The target is a CopG family transcriptional regulator from the Terrabacteria group.

Target sequence: MAETEKLTINLSIMDLGQIDLLVEEGFYTNRTDMIRTAIRRELSRHDEVIKQSTVRLNMVMGVLVYTKDGLEKRLAKGEKLKIRVVGMLVIANDVPAELADATIESVVVLGSFRASKAVKEVLADRIK

Starting binder sequence: MSKFLEEVLASGVFQVNMVPDEKNGKPITRLIFIADDGTTKEKEFDTKEEAEDFLEELAEELAQ

Co-folded model of the target and the binder:
Amino acid sequence: MAETEKLTINLSIMDLGQIDLLVEEGFYTNRTDMIRTAIRRELSRHDEVIKQSTVRLNMVMGVLVYTKDGLEKRLAKGEKLKIRVVGMLVIANDVPAELADATIESVVVLGSFRASKAVKEVLADRIK
Amino acid sequence: MSKFLEEVLASGVFQVNMVPDEKNGKPITRLIFIADDGTTKEKEFDTKEEAEDFLEELAEELAQ
Repeated sequence: MAETEKLTINLSIMDLGQIDLLVEEGFYTNRTDMIRTAIRRELSRHDEVIKQSTVRLNMVMGVLVYTKDGLEKRLAKGEKLKIRVVGMLVIANDVPAELADATIESVVVLGSFRASKAVKEVLADRIK
Repeated sequence: MSKFLEEVLASGVFQVNMVPDEKNGKPITRLIFIADDGTTKEKEFDTKEEAEDFLEELAEELAQ
């Protein structure tokens, strides 16, 4: 996991009270620790479904990185990329916006998309 | 930028998988870098947090 994202959620008063009790008793260092642990546990219970869905939807699970050299190779082959990632997509800072524009047809990222401002701007209409 | 990172970046496209593993009876976390041509490079970490920090630093360096 390369980057955390901020998520705002509402919890019931009773749930929050029980979380605070667990923190007070030393089972977790803070509210965030408990909540993140619970989320990881619940995602783990669905691990097989997540893997099967990722394959069925033709998505890369994890971190996928494209550099200038990598995209130049794709440009030379005349191929346009349909990028589909669960996790994180990184378009390296050595990638000029023109190269990204010429090589990337579409972007689907469930999670985090890291790229320069110029690259994100040129791809804005292609991110879904 | 380490020599390891330079070699990984030379592939131009790679995927990173985080895999729990064990070394000498002690749990470790392994990052597997998979190039477009299927070749791999690996890096071991004592903890999951260290591996995640490495990935975050890598992503920040690459997208900075």

All structures and effects on binding described here are computed predictions, not measurements.

## Design 1

What does Leu9Pro/Val16Ser do to the starting binder?

Result: The modelled interface deteriorates, and the binder cannot be placed reliably. Val16, in its first strand, originally pairs backbones with target Val63 and rests against it, while Leu9, in the first helix, only grazes target Thr67. Serine may give up nonpolar contact and proline may disrupt the helix, but their effects cannot be separated. The starting design stays.

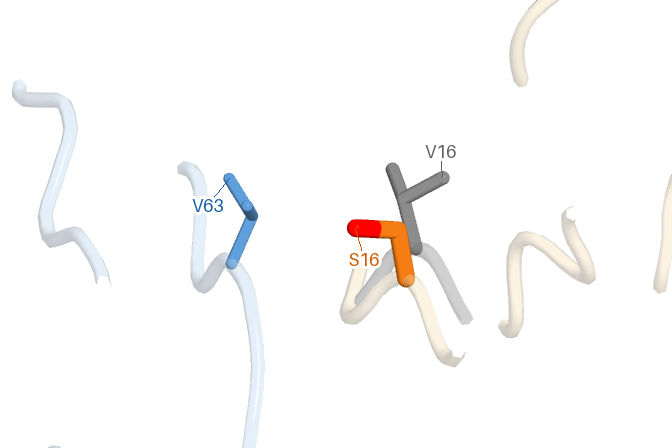
Binder Val16Ser beside target Val63, with the old side chain in gray, the new one in orange and the target in blue. Each close-up shows one of several predicted models, with close polar atoms joined by dashes; the description keeps to bonds found in a majority of the models.

## Design 2

How does Ala63Leu, in the binder's second helix, compare with the start?

Result: It comes out ahead in the prediction and becomes the best design so far. Alanine touches target Arg114, whereas leucine reaches both Arg114 and Ala115. The larger nonpolar side chain probably covers this patch more fully, since even arginine offers a hydrocarbon stretch to lean on.

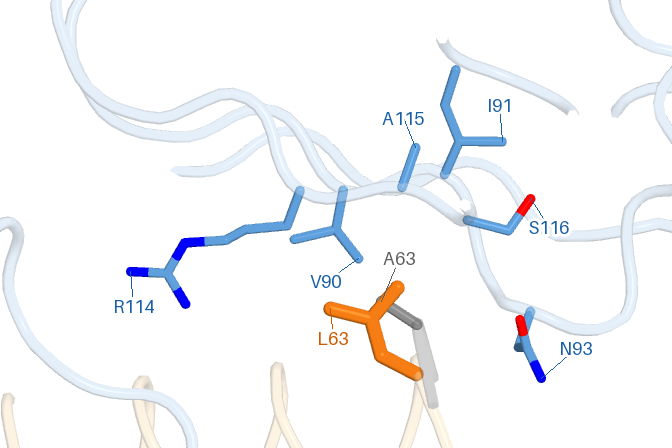
Binder Ala63Leu with target Val90, Asn93, Arg114 and Ala115.

## Design 3

What follows from Phe14Lys/Leu63Ala?

Result: The binder is far less likely to bind, by the model, than the best design so far, and no dependable arrangement emerges. Binder Phe14 previously lies against target Val65 and shares a backbone hydrogen bond with it. Lysine brings positive charge near target Arg74, while alanine undoes the previous gain, so both may contribute.

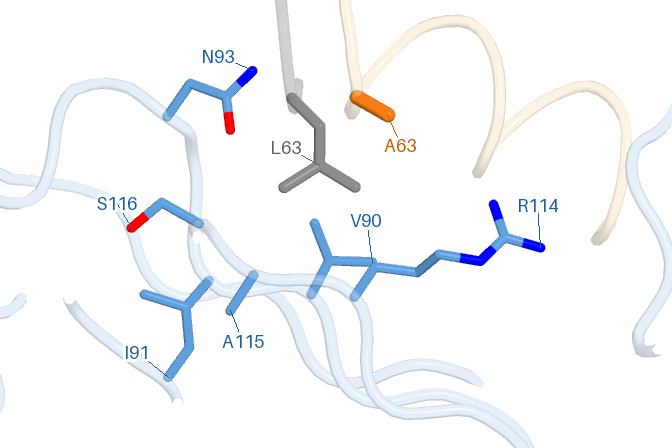
Binder Leu63Ala with target Val90, Asn93, Arg114 and Ala115.

## Design 4

How does Gln64Ser, at the end of the binder chain, fare?

Result: Predicted binding is about the same, and Gln64 stays. Both residues make a backbone hydrogen bond to target Asn93, which suggests that this contact depends little on the side chain.

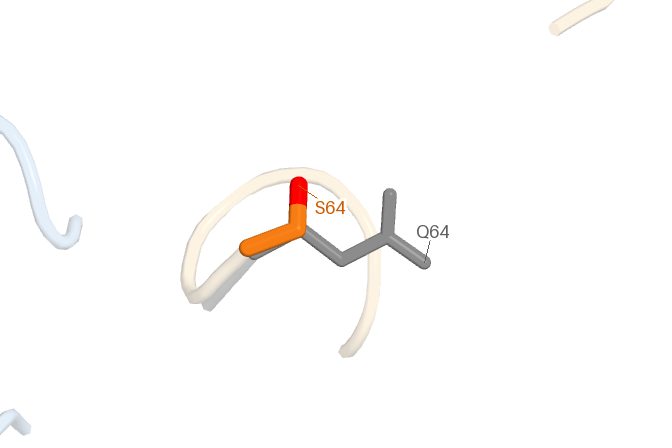
Binder Gln64Ser, with no target residue near enough to draw.

## Design 5

What is the effect of reversing a charge in the second helix with Glu56Arg?

Result: The design underperforms in silico and is set aside. Binder Glu56 brushes target Met1, Ala2 and Thr4, whereas arginine holds no lasting contact. In the starting model, Glu56 also forms a salt bridge with target Arg114, so a positive charge may be poorly suited to this neighborhood.

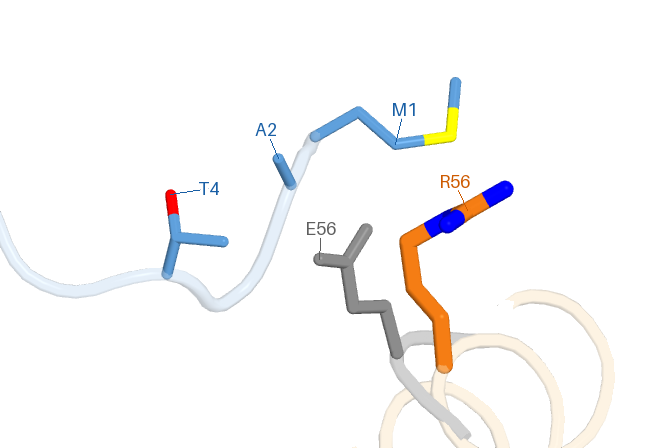
Binder Glu56Arg with target Met1, Ala2 and Thr4.

## Design 6

How does the binder respond to Glu57Met/Leu63Lys, both in its second helix?

Result: The pair is predicted to weaken binding greatly, leaving the binder's position uncertain, and is dropped. Glu57 has no stable target contact to lose, but Leu63 sits against target Arg114 and Ala115. Lysine there could be repelled by the arginine, although an effect of the methionine cannot be excluded.

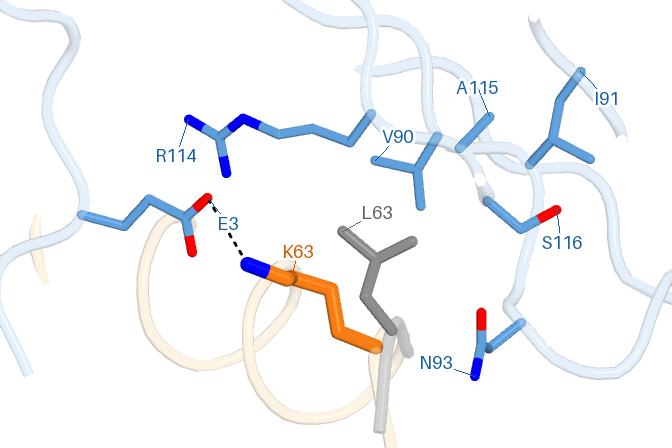
Binder Leu63Lys with target Glu3, Val90, Arg114 and Ala115.

## Design 7

What happens with a negative charge at that position, Leu63Glu?

Result: It comes out behind in the prediction, so leucine stays. Glutamate could in principle pair with target Arg114, yet the model finds no convincing bound arrangement. Leucine's nonpolar contact with target Arg114 and Ala115 appears to be worth more than an opposite charge.

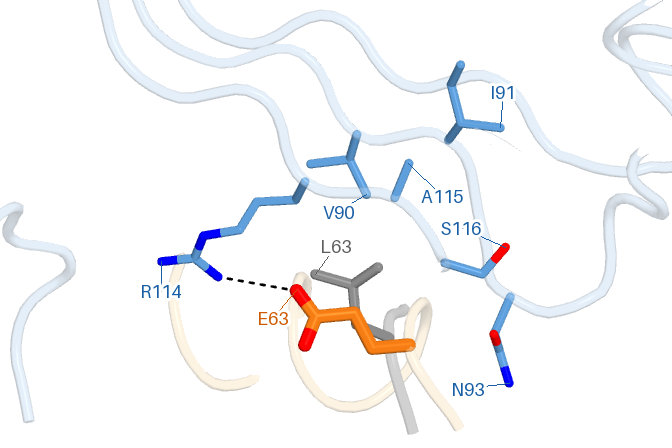
Binder Leu63Glu with target Val90, Asn93, Arg114 and Ala115.

## Design 8

What do two aromatic replacements in the second helix, Glu60Tyr/Leu63Tyr, do?

Result: The modelled interface deteriorates sharply, with no trustworthy placement, and neither is kept. Beforehand, binder Glu60 rests on target Met1, and Leu63 on target Arg114 and Ala115. The rings may be too bulky for these sites, though either or both could be responsible.

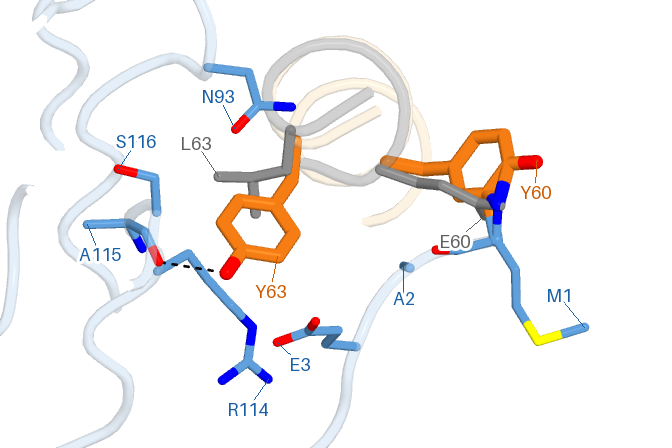
Binder Glu60Tyr/Leu63Tyr with target Met1, Ala2, Glu3, Arg114 and Ala115.

## Design 9

How does Gln64Glu compare with the best design so far?

Result: The two are roughly level in silico, and glutamine is retained. The backbone hydrogen bond to target Asn93 persists, as it does with serine. The binder's terminal position therefore seems to tolerate a change of either size or charge.

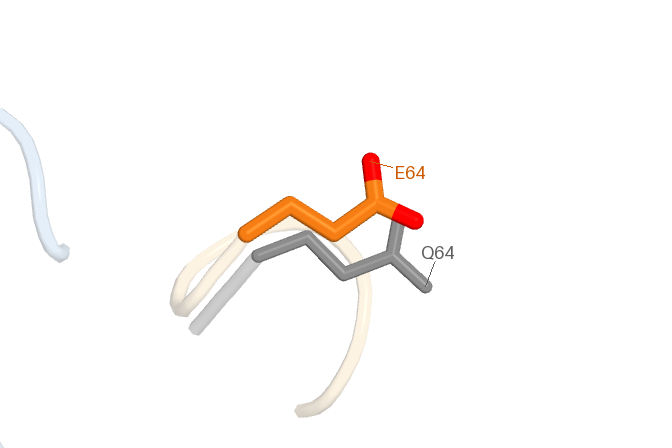
Binder Gln64Glu, with no target residue within drawing distance.

## Design 10

What comes of shortening an acidic side chain in the second helix with Glu49Asp?

Result: The binder is about as likely to bind, by the model, and Glu49 stays. Glutamate only skims target Arg40 here, while aspartate forms a salt bridge with it. The contacts do not explain the lack of gain, although salt bridges exposed to water often add little.

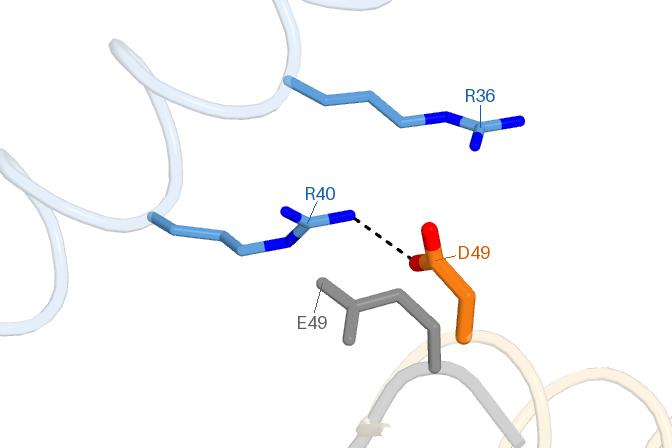
Binder Glu49Asp with target Arg36 and Arg40.

## Design 11

How does Phe14Glu, in the binder's first strand, fare?

Result: It is predicted to strengthen binding and joins Leu63 in the best design so far. The backbone hydrogen bond with target Val65 remains, while the ring's contact with that valine gives way to a salt bridge with target Arg74.

Other contacts shift too. Binder Gln15 now lies against target Leu64, and binder Asp36 forms a salt bridge with target Lys73. Meanwhile, binder Gly12 loses its hydrogen bonding to target Thr67, and binder Val13 leaves target Tyr66. Matching the positive charges on the target's helix plausibly helps outweigh those losses.

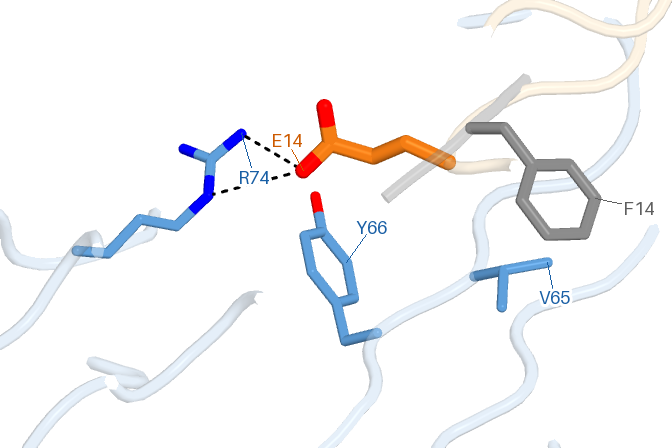
Binder Phe14Glu with target Val65, Tyr66 and Arg74.

## Design 12

What does removing a charge with Glu56Asn do?

Result: Predicted binding hardly moves, and Glu56 is kept. In the best design so far, this glutamate touches target Ala2 and forms a salt bridge with target Arg114. Asparagine instead hydrogen bonds to Arg114 and to the backbone of target Glu3, against which it also rests, while binder Glu60 ends up near the like charge of Glu3. These gains and losses may roughly cancel.

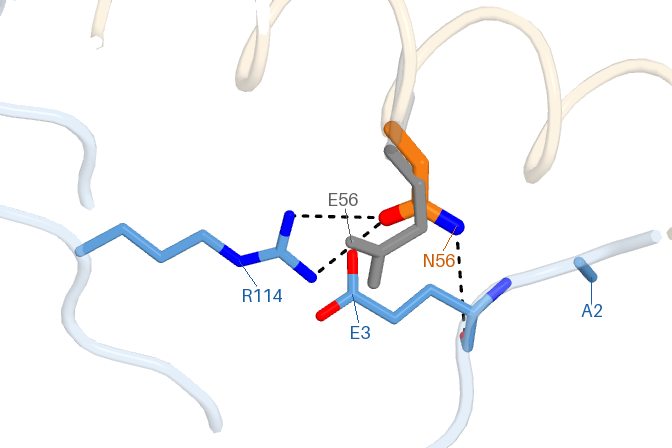
Binder Glu56Asn with target Ala2, Glu3 and Arg114.

## Design 13

What is the outcome of Gln15Met/Leu63Ala?

Result: The design falls far behind in the prediction, has no well-defined binding position and is discarded. Before the replacements, binder Gln15 contacts target Val60 and Leu64, and Leu63 nestles against target Val90, Arg114 and Ala115. Alanine is probably too short to cover that patch, in keeping with Design 2, but methionine's share of the loss is unknown.

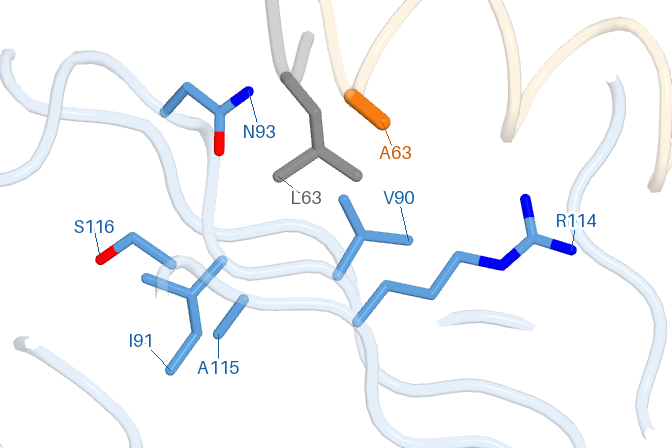
Binder Leu63Ala with target Val90, Asn93, Arg114 and Ala115.

## Design 14

What happens when Leu63Ile exchanges leucine for its isomer?

Result: It underperforms by a wide margin in silico, and leucine remains. Isoleucine still touches target Arg114 and makes a backbone hydrogen bond to target Asn93, but loses target Val90 and Ala115. It branches closer to the backbone than leucine and is less suited to helices, so shape appears to matter here as well as nonpolar character.

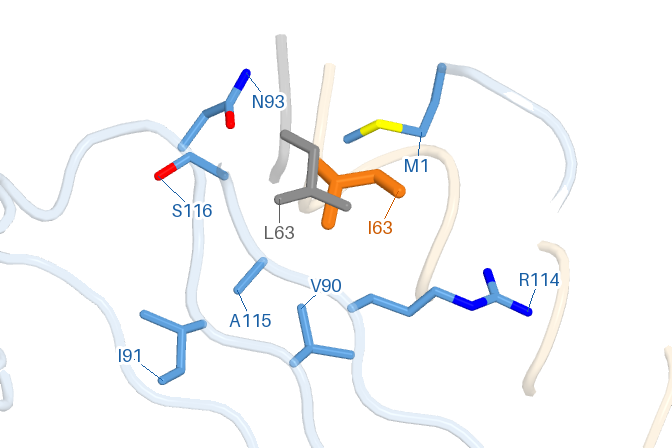
Binder Leu63Ile with target Val90, Asn93, Arg114 and Ala115.

## Design 15

How does Gln15Lys/Ala59Gln affect the interface?

Result: Binding becomes much less likely, by the model, and the complex is no longer predicted with confidence. Lysine puts a charge where binder Gln15 meets the nonpolar target residues Val60 and Leu64. Glutamine adds polar bulk where Ala59, in the second helix, fits against target Met88. Either mismatch could explain the loss, and neither replacement is carried forward.

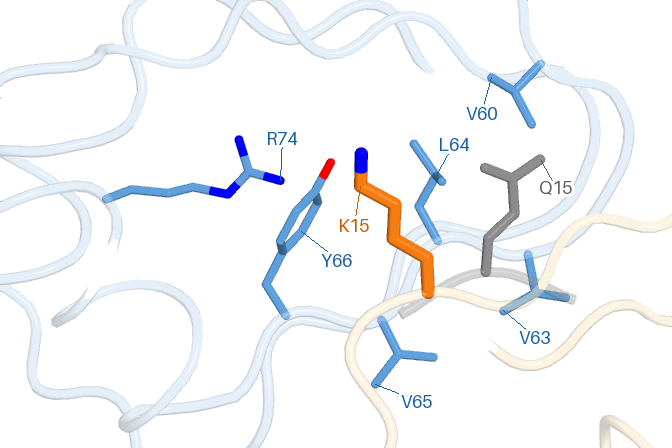
Binder Gln15Lys with target Val60, Val63, Leu64 and Val65.

## Design 16

What does Val13Leu do in the loop before the binder's first strand?

Result: It is predicted to weaken binding, so Val13 stays. Valine makes only glancing contact with target Val65, whereas leucine settles against it. This fuller contact does not account for the poorer outcome.

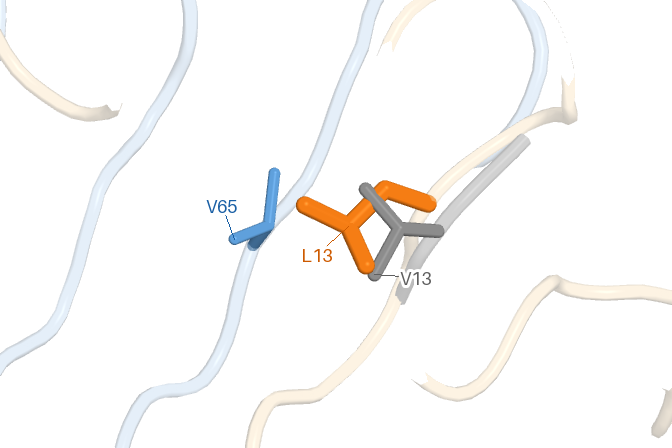
Binder Val13Leu with target Val65.

## Design 17

How does Glu6Lys/Lys48Tyr, with one replacement in each binder helix, fare?

Result: The modelled interface improves, and both replacements enter the best design so far. Position 6 has no persistent target contact before or after. Lys48 has none either, but Tyr48 lies against target Arg40, and binder Glu49 comes near the like charge of target Asp33. Aromatic rings often interact well with arginine, which makes tyrosine a plausible contributor, but neither replacement is tested alone.

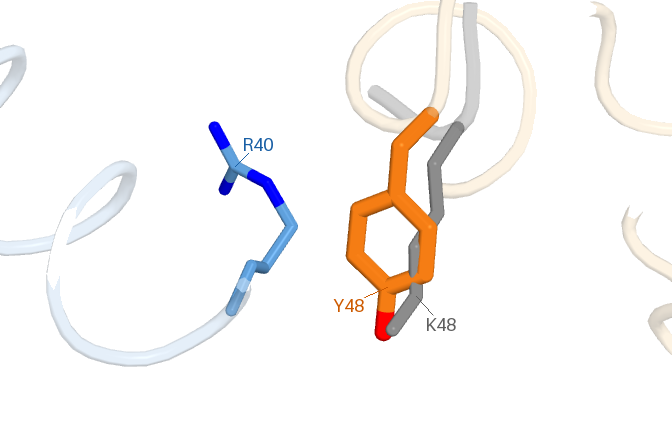
Binder Lys48Tyr with target Arg40.

## Design 18

What is the effect of Lys41Glu in the binder's third strand?

Result: The prediction is essentially unchanged, and Lys41 stays. Neither side chain engages the target consistently, which probably explains why reversing the charge matters so little.

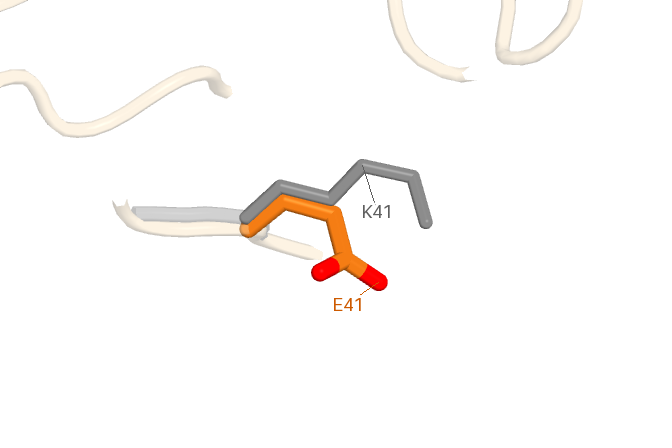
Binder Lys41Glu, with no target residue close enough to show.

## The final design

The best design overall is Design 17, which carries Glu6Lys/Phe14Glu/Lys48Tyr/Ala63Leu. It far outperforms the starting binder in silico, and its interface is predicted with confidence.

Final binder sequence: MSKFLKEVLASGVEQVNMVPDEKNGKPITRLIFIADDGTTKEKEFDTYEEAEDFLEELAEELLQ

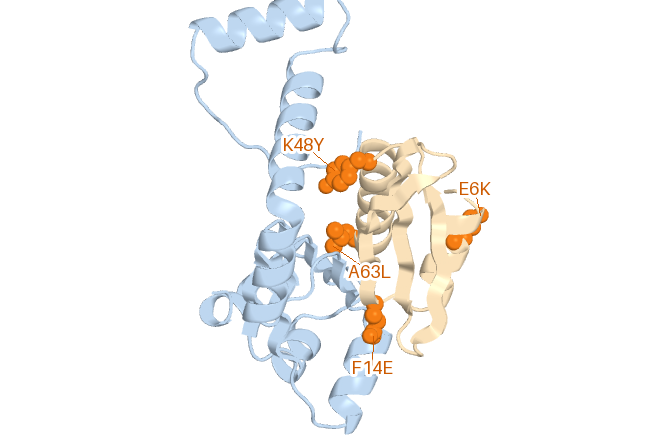
The whole final complex, with the target in pale blue, the binder in pale orange and side chains that differ from the start as orange spheres.

## What this target wants from a binder

The predictions favor a binder strand that pairs backbones with target Val65 and Val63, through binder positions 14 and 16. Glutamate is preferred over phenylalanine at 14, where it meets target Arg74, and binder Asp36 complements the neighboring target Lys73. Binder Gln15 and Val16 supply uncharged contacts with target Val60, Leu64 and Val63.

In the binder's second helix, the clearest preference is for leucine at 63, against target Val90, Arg114 and Ala115. Alanine, glutamate and even isoleucine each do worse in direct comparisons. Binder Leu55, Ala59 and Leu62 extend the nonpolar face over target Val63, Met88, Val65, Val90 and Ala92. Position 56 suits a side chain that can accept a hydrogen bond from target Arg114, with glutamate and asparagine serving about equally. Binder Tyr48 and an acidic residue at 49 engage target Arg40, although the tyrosine's apparent benefit is seen only together with Lys6. Positions 41 and 64 tolerate the replacements tried.

The predictions argue against replacing binder Leu63, and against arginine at 56 or leucine at 13. Proline at 9, serine at 16, lysine at 14 or 15, methionine at 15 or 57, glutamine at 59 and tyrosine at 60 also call for caution, though each appears only in a pair and may not be harmful alone.